The target is a hemerythrin-like domain-containing protein.

Target sequence: MSQLTKTLSEEHQNILKVIDALEKEANELQRGKELDKTFLRKAVDFIKNYADKFHHMKEEDILFKELCADSNKENMRCNPVHQMLHEHDLGREHVKGIVEGLEESDKEKVIEHLWGYCSLLKEHIFKEDNILYPMADQVLSEEIMKKLHKESNKVENDRKKDKIKYLAFVKAIGKRT

Starting minibinder sequence: QEQADRIARTVEKQPGLSADEKVMLMFQSISEVRGETGITPEELERRVLRRVRRYRAERAARQ

The two are predicted to dock like this:
Amino acid sequence: MSQLTKTLSEEHQNILKVIDALEKEANELQRGKELDKTFLRKAVDFIKNYADKFHHMKEEDILFKELCADSNKENMRCNPVHQMLHEHDLGREHVKGIVEGLEESDKEKVIEHLWGYCSLLKEHIFKEDNILYPMADQVLSEEIMKKLHKESNKVENDRKKDKIKYLAFVKAIGKRT
Amino acid sequence: QEQADRIARTVEKQPGLSADEKVMLMFQSISEVRGETGITPEELERRVLRRVRRYRAERAARQ
């Protein structure tokens, strides 16, 4: 694995811990637990700022952008990336549904979108870790991957305080479950 | 994950496909079997190879 894809896969492990907790929360809500708006708002904050603006931004603006740079096979070269970008958008739609359900105190809507988000992201992460990232390491030269890793490091430096905050949330999730 | 690994190995062996074509076919094959139980390894491989053949035919028709 290149340093870039290794870092992205490590971030997936943090995201999966939150996903596991959200799936358990959805199951507990289905069994009659009352909405924990404080916890779920913190989880949404994590999703928007760690999973999306930090992790997906590095994918979309750095890795996926480079994978699509070869215009000789535009549609064929970009099809897997476009599928992953579409799945990022589907995830954003589920998060919007969770937020709306919390605002409306609509427990069933919150449960539906929590399950949808968790199911989508588990398969999405599996495809990235086991298929897309290994293929990116094969297709892109070592020189290119080092350049992309430097760009990724700039994003990490710009968001260092946010990263610390959200990793603390992940640790707190581990004690809760 | 065993199904995804078998899909990946089956597609990887196919000649005349670019890396991104292989990834696309792997993703499509994973999506096709999502939630399905009881698929034998032989049936899984047969479905993957059928998808590869269909894709090659579609690609040839575009040229």

All structures and effects described here come from a prediction model rather than measurement, so real binding may differ.

## Mutant 1: D20E

D20, in the binder's second helix, rests against target R77 and hydrogen bonds to its backbone. With D20E, predicted affinity rises sharply. The glutamate gives up the backbone bond but forms a salt bridge with R77 and also reaches target M76. Its extra methylene probably brings the carboxylate within range of the arginine's charge. This mutant becomes the baseline, the design on which further edits are made.

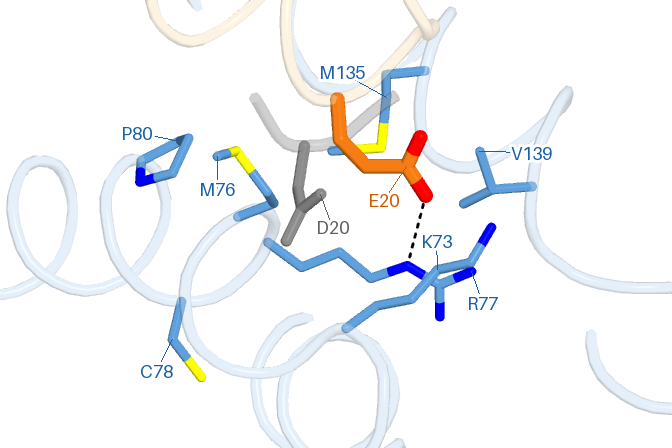
D20E, with the old side chain in gray, the new one in orange, and target residues including M76, R77 and P80 in blue. Dashes in these pictures mark polar contacts in a single prediction; a bond that most other predictions lack is treated as absent in the text.

## Mutant 2: E21K, M26L and R34Q

In helix 2, binder E21 grazes target M76 and binder M26 lies against target I131. The binder's loop residue R34 makes a salt bridge with target E123, close to target K127. Together, E21K, M26L and R34Q are expected to reduce affinity greatly. No reliable bound arrangement emerges. Losing the salt bridge may contribute, but the edits cannot be separated here, and none is kept.

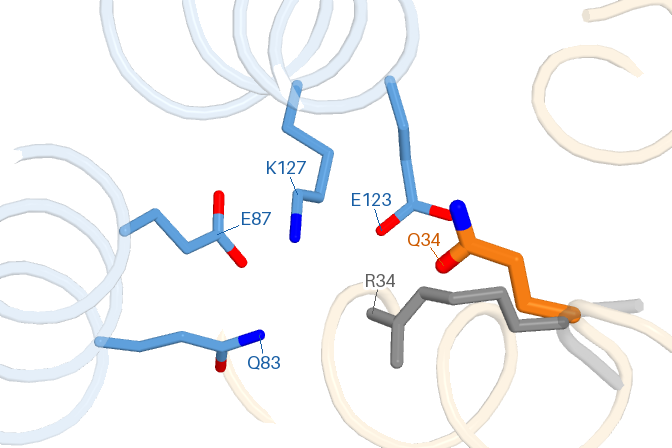
R34Q laid onto the baseline's pose, near target Q83, E87, E123 and K127.

## Mutant 3: A19V

A19, in helix 2, only brushes target M135, Q138 and V139. A19V leaves predicted affinity about level, so alanine stays. Valine sits more firmly against M135 and Q138, and binder R34 gains a salt bridge to target E87, but binder E20 loses its packing against target R77. These changes may cancel.

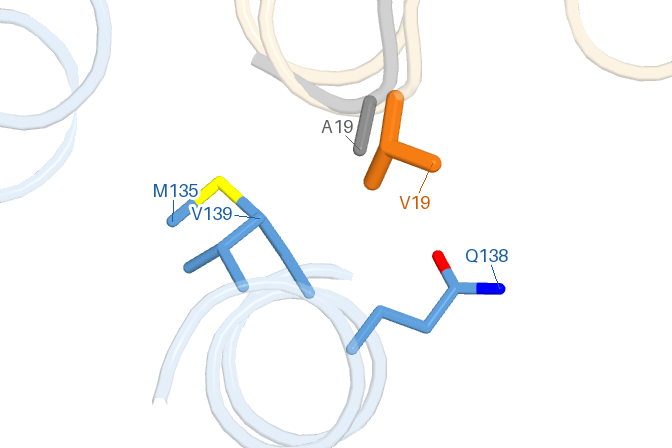
A19V beside target M135, Q138 and V139.

## Mutant 4: I30K

I30, further along helix 2, leans on target E123 and K127. The I30K mutant is predicted to bind far more weakly and cannot be placed on the target with confidence. Lysine might seem a good partner for E123, but it probably sacrifices compact nonpolar packing while bringing a positive charge near K127.

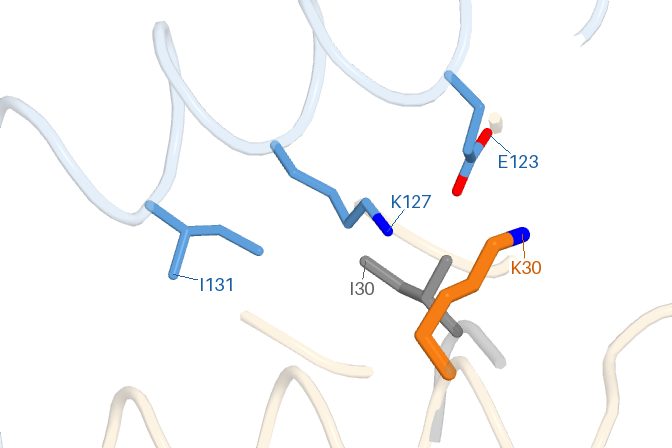
I30K with target E123, K127 and I131.

## Mutant 5: V23Y

V23, in helix 2, nestles among target P80, I131 and M135. Predicted affinity falls steeply with V23Y. The model finds no convincing complex, so the reason is an inference: a hydrophobic spot that suits valine likely has no room for a large ring with a polar tip.

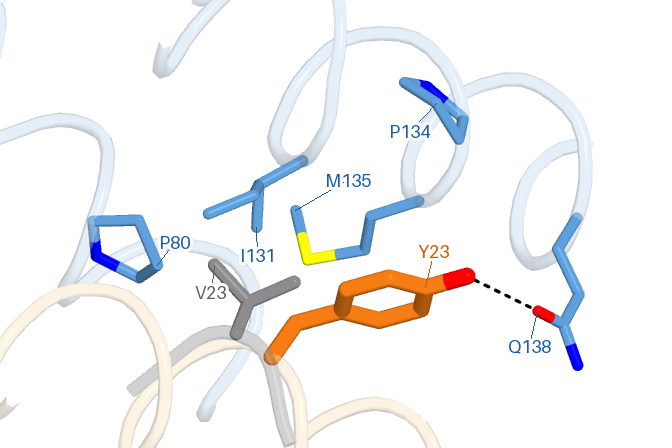
V23Y among target residues including P80, I131 and M135.

## Mutant 6: A8W

A8, in the binder's first helix, touches target I131. A8W is far inferior by the score. Tryptophan keeps I131, adds target F126 and hydrogen bonds to the backbone of target N130, so the contacts do not explain the loss. Its bulk may be hard to accommodate.

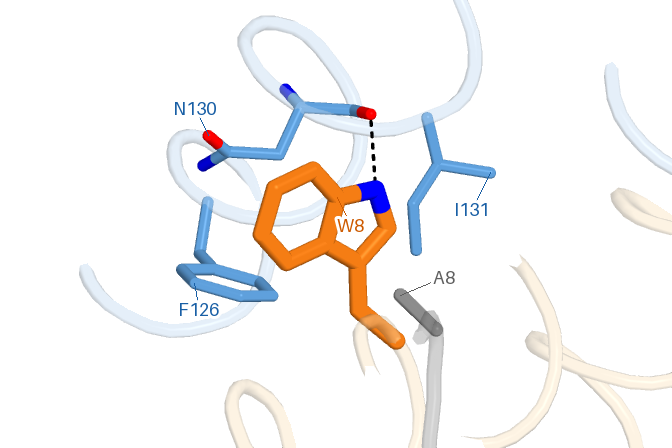
A8W next to target F126, N130 and I131.

## Mutant 7: F27N

F27, in the middle of helix 2, contacts target P80, Q83, M84, K127 and I131. F27N is expected to reduce affinity severely, and the binder's placement becomes uncertain. A short polar amide presumably cannot replace a phenyl ring across this broad, largely nonpolar surface.

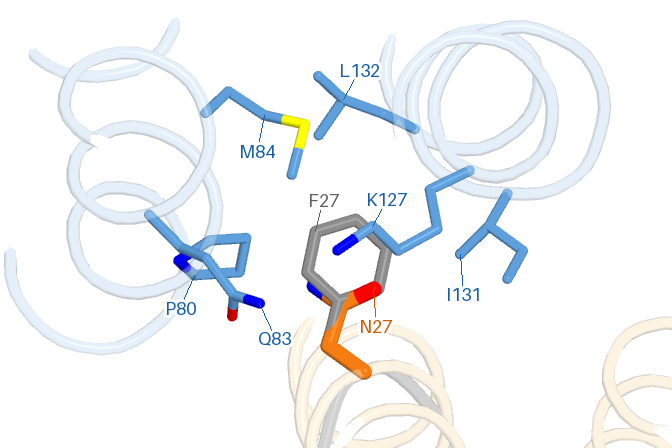
F27N overlaid on the baseline's pose, with target P80, Q83, M84, K127 and I131.

## Mutant 8: I30Y

I30Y puts an aromatic ring where the binder's isoleucine meets target E123 and K127. Predicted affinity falls a long way, with no dependable binding geometry to inspect. Tyrosine is uncharged, which suggests that size or shape matters at this position as well.

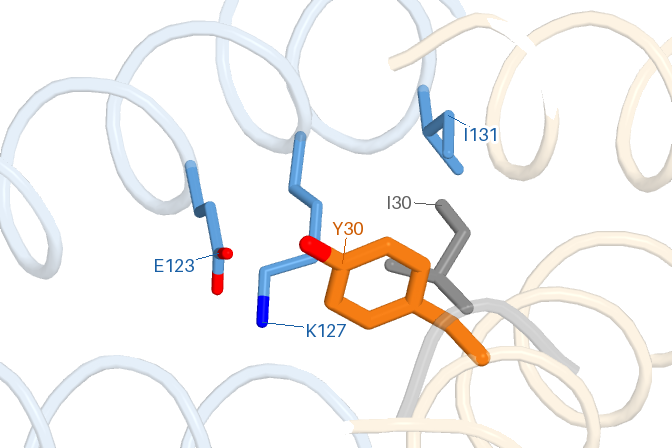
I30Y beside target E123, K127 and I131.

## Mutant 9: F27S

F27S swaps the binder ring that spans target P80, Q83, M84, K127 and I131 for a small hydroxyl side chain. This mutant is predicted to bind much more weakly. As with asparagine, the model settles on no clear complex, plausibly because so much hydrophobic contact is gone.

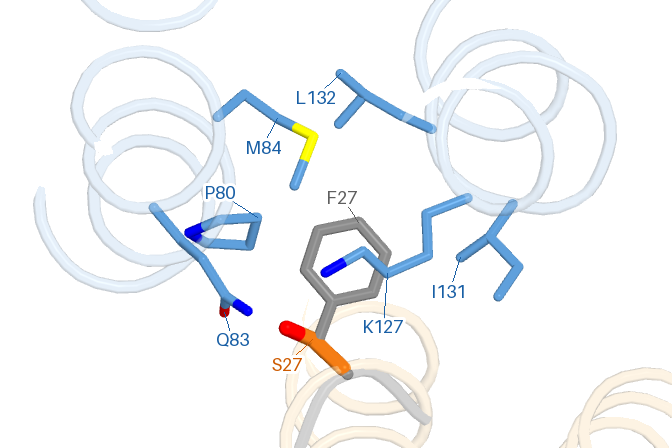
F27S superimposed on the baseline's pose, near target P80, M84, K127 and I131.

## Mutant 10: F27M

F27M offers the same target patch, around P80, M84 and I131, a flexible hydrophobic chain in place of the ring. By the score, it is far inferior to the baseline. Methionine keeps most of the ring's partners, and both its backbone and binder S31 hydrogen bond to target Q83. However, packing is lost between binder A8 and target I131, and between binder E20 and target R77. The site seems to need the ring's shape as well as its hydrophobicity.

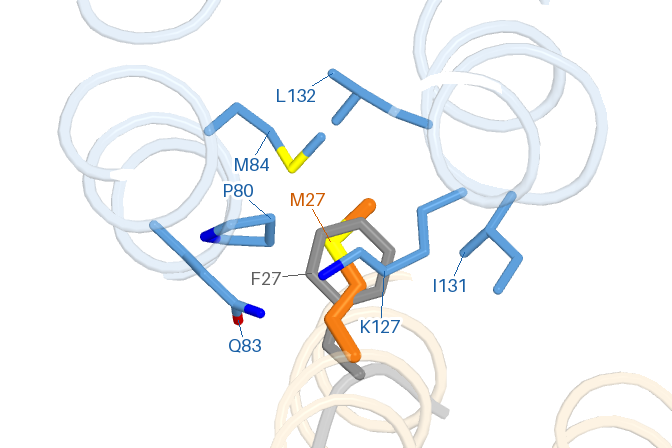
F27M among target P80, Q83, M84, K127 and I131.

## Mutant 11: I30D

I30D places a short acid where the binder's isoleucine lies against target E123 and K127. Predicted affinity falls heavily. Aspartate does form a salt bridge with K127, but it also sits near the negative charges of target E87 and E123. Binder Q1 and R34 gain polar contacts, while binder A8, E20 and R34 lose packing. Repulsion and poorer nonpolar contact likely outweigh the gains.

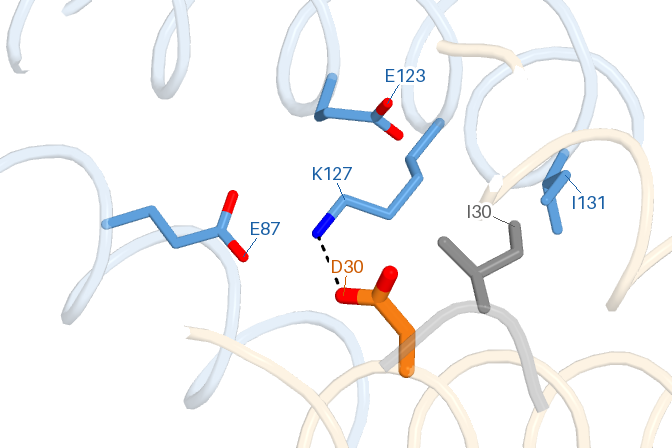
I30D with target E87, E123, K127 and I131.

## Mutant 12: Q1Y

Q1, at the binder's N-terminus, rests on target F126. Q1Y is expected to reduce affinity by a wide margin. Tyrosine retains F126 and also reaches target K122, so the contacts offer no clear reason for the drop.

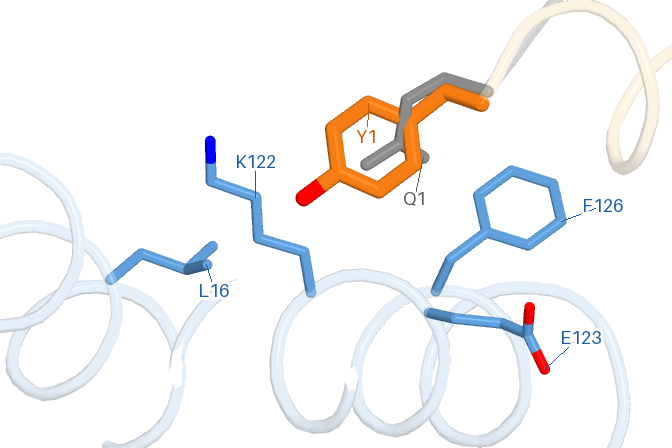
Q1Y near target L16, K122, E123 and F126.

## Mutant 13: E20D, I30A and V52I

E20D shortens the binder acid paired with target R77, I30A trims the side chain touching target E123 and K127, and V52I alters a helix 3 position with no lasting target contact. The combination is predicted to bind far more weakly.

The binder shifts on the target. Its D20 touches target R77 and P80 without the salt bridge, its A30 meets target F126, and its I52 stays out of the interface. Binder A4 and M24 gain contacts, but binder A8 and V23 lose target I131, and binder D5 loses F126. Undoing D20E probably explains part of the loss, though no edit is isolated. The baseline still carries only D20E.

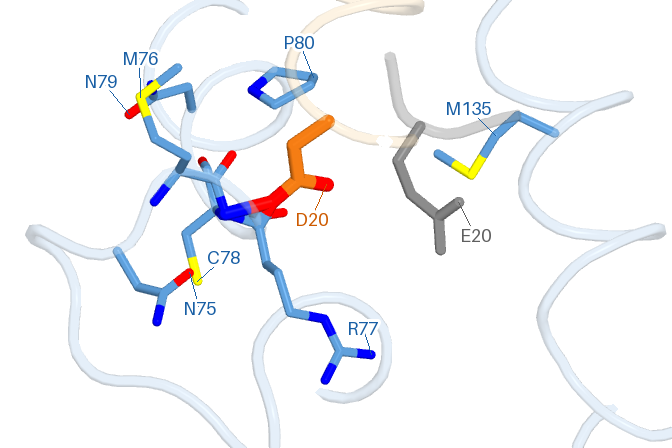
E20D beside target residues including M76, R77 and P80.

## Mutant 14: S31N

S31, in helix 2, has no consistent contact with the target. S31N is expected to enhance affinity, and it joins the baseline. Asparagine hydrogen bonds to target Q83, probably because its amide reaches further than serine's hydroxyl.

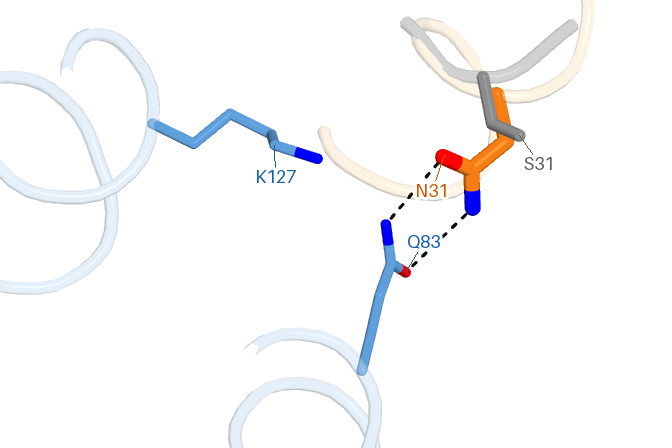
S31N with target Q83 and K127.

## Mutant 15: A4M

A4, in helix 1, touches target F126. Predicted affinity rises with A4M, and the edit is carried forward. Methionine keeps F126 and extends to target E123, likely covering surface that a methyl group leaves exposed.

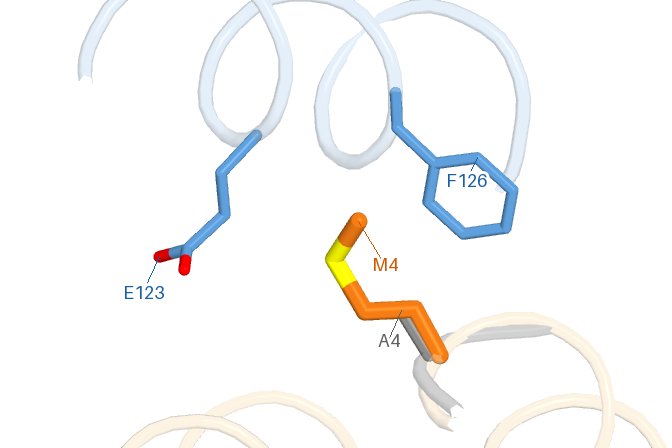
A4M beside target E123 and F126.

## Mutant 16: Q1S, D5E and A8V

Binder Q1 and D5 both contact target F126, while binder A8 contacts target I131. With Q1S, D5E and A8V together, the design is predicted to bind more tightly and becomes the baseline. S1 only skims F126, E5 stays against it, and V8 spans F126 and I131. Binder F27 also picks up packing against target Q83. Valine may fill space without tryptophan's bulk, but the gain belongs to the edits as a group.

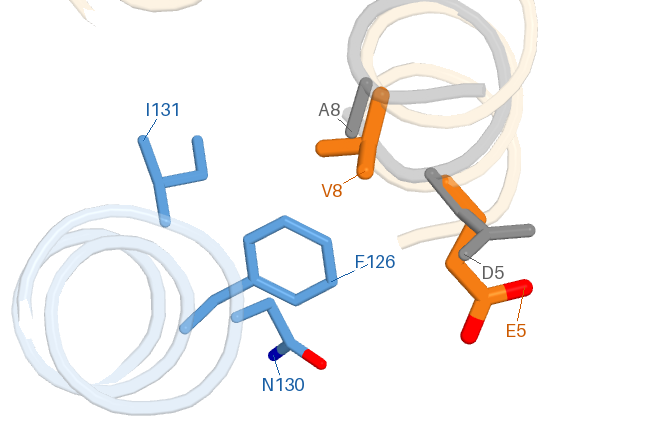
A8V and D5E near target F126, N130 and I131.

## Mutant 17: M4W

Binder M4 lies across target E123 and F126. M4W makes little difference to predicted affinity, so methionine remains. Tryptophan keeps both partners and adds target K122, and binder I30 gains contact with F126. Methionine may already supply most of the useful packing here.

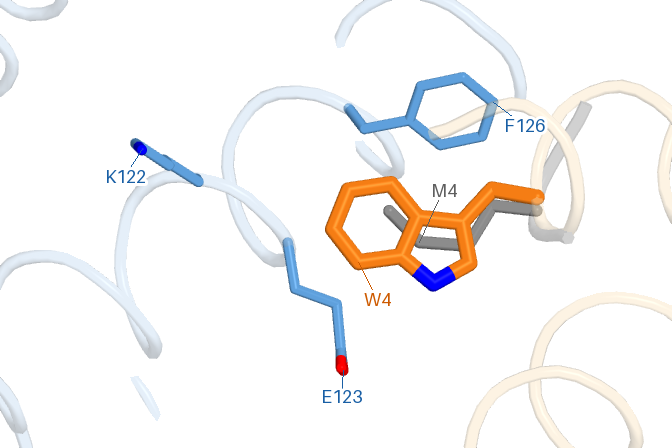
M4W with target K122, E123 and F126.

## Mutant 18: R34Y

R34, in the binder loop after helix 2, forms a salt bridge with target E123 despite the like charge of target K127 nearby. R34Y is inferior by the score and is not kept. Tyrosine hardly reaches E123, and binder I30 loses its contact with that residue too. The salt bridge appears to be worth more than any relief from repulsion.

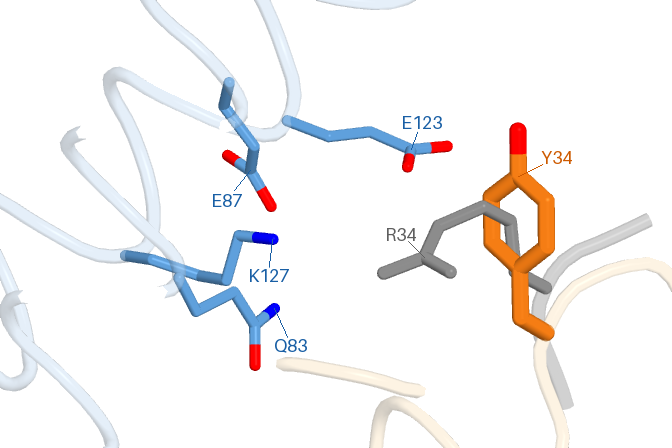
R34Y near target Q83, E87, E123 and K127.

## The final design and what the predictions favor

The best design is mutant 16, which carries Q1S, A4M, D5E, A8V, D20E and S31N. It is predicted to bind far more tightly than the starting design, with a confidently modelled interface.

Final sequence: SEQMERIVRTVEKQPGLSAEEKVMLMFQSINEVRGETGITPEELERRVLRRVRRYRAERAARQ

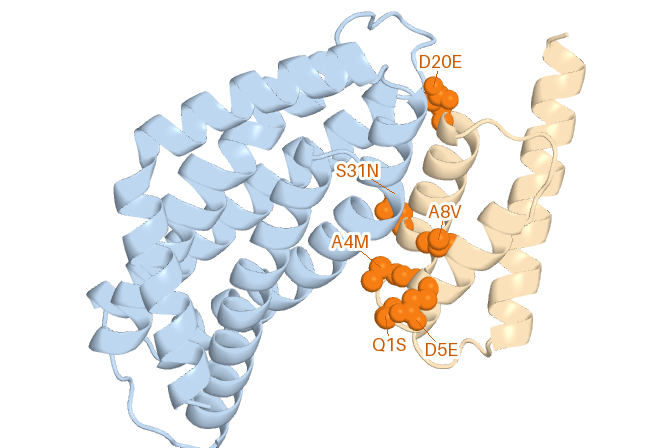
The final complex, with the target in pale blue, the binder in pale orange, and side chains that differ from the start as orange spheres.

The predictions favor a closely fitted hydrophobic face on binder helix 2. Its compact V23 and aromatic F27 cover the target patch of P80, M84, I131 and M135, with binder M26 alongside and binder I30 against target E123 and K127. Around that face, they favor polar side chains with enough reach: binder E20 for target R77, binder N31 for target Q83, and binder R34 for target E123. On helix 1, methionine at position 4 suits the surface around target F126, while binder E5 and V8 are supported only in combination with S1.

The binder edits to avoid, by these predictions, are polar or flexible replacements for F27, charged or bulky residues at 30, large aromatics at 1, 8 or 23, and loss of the salt bridges at 20 and 34. Extra contacts alone do not reliably raise predicted affinity, and this target appears to want side chains matched to each site in size, shape and charge.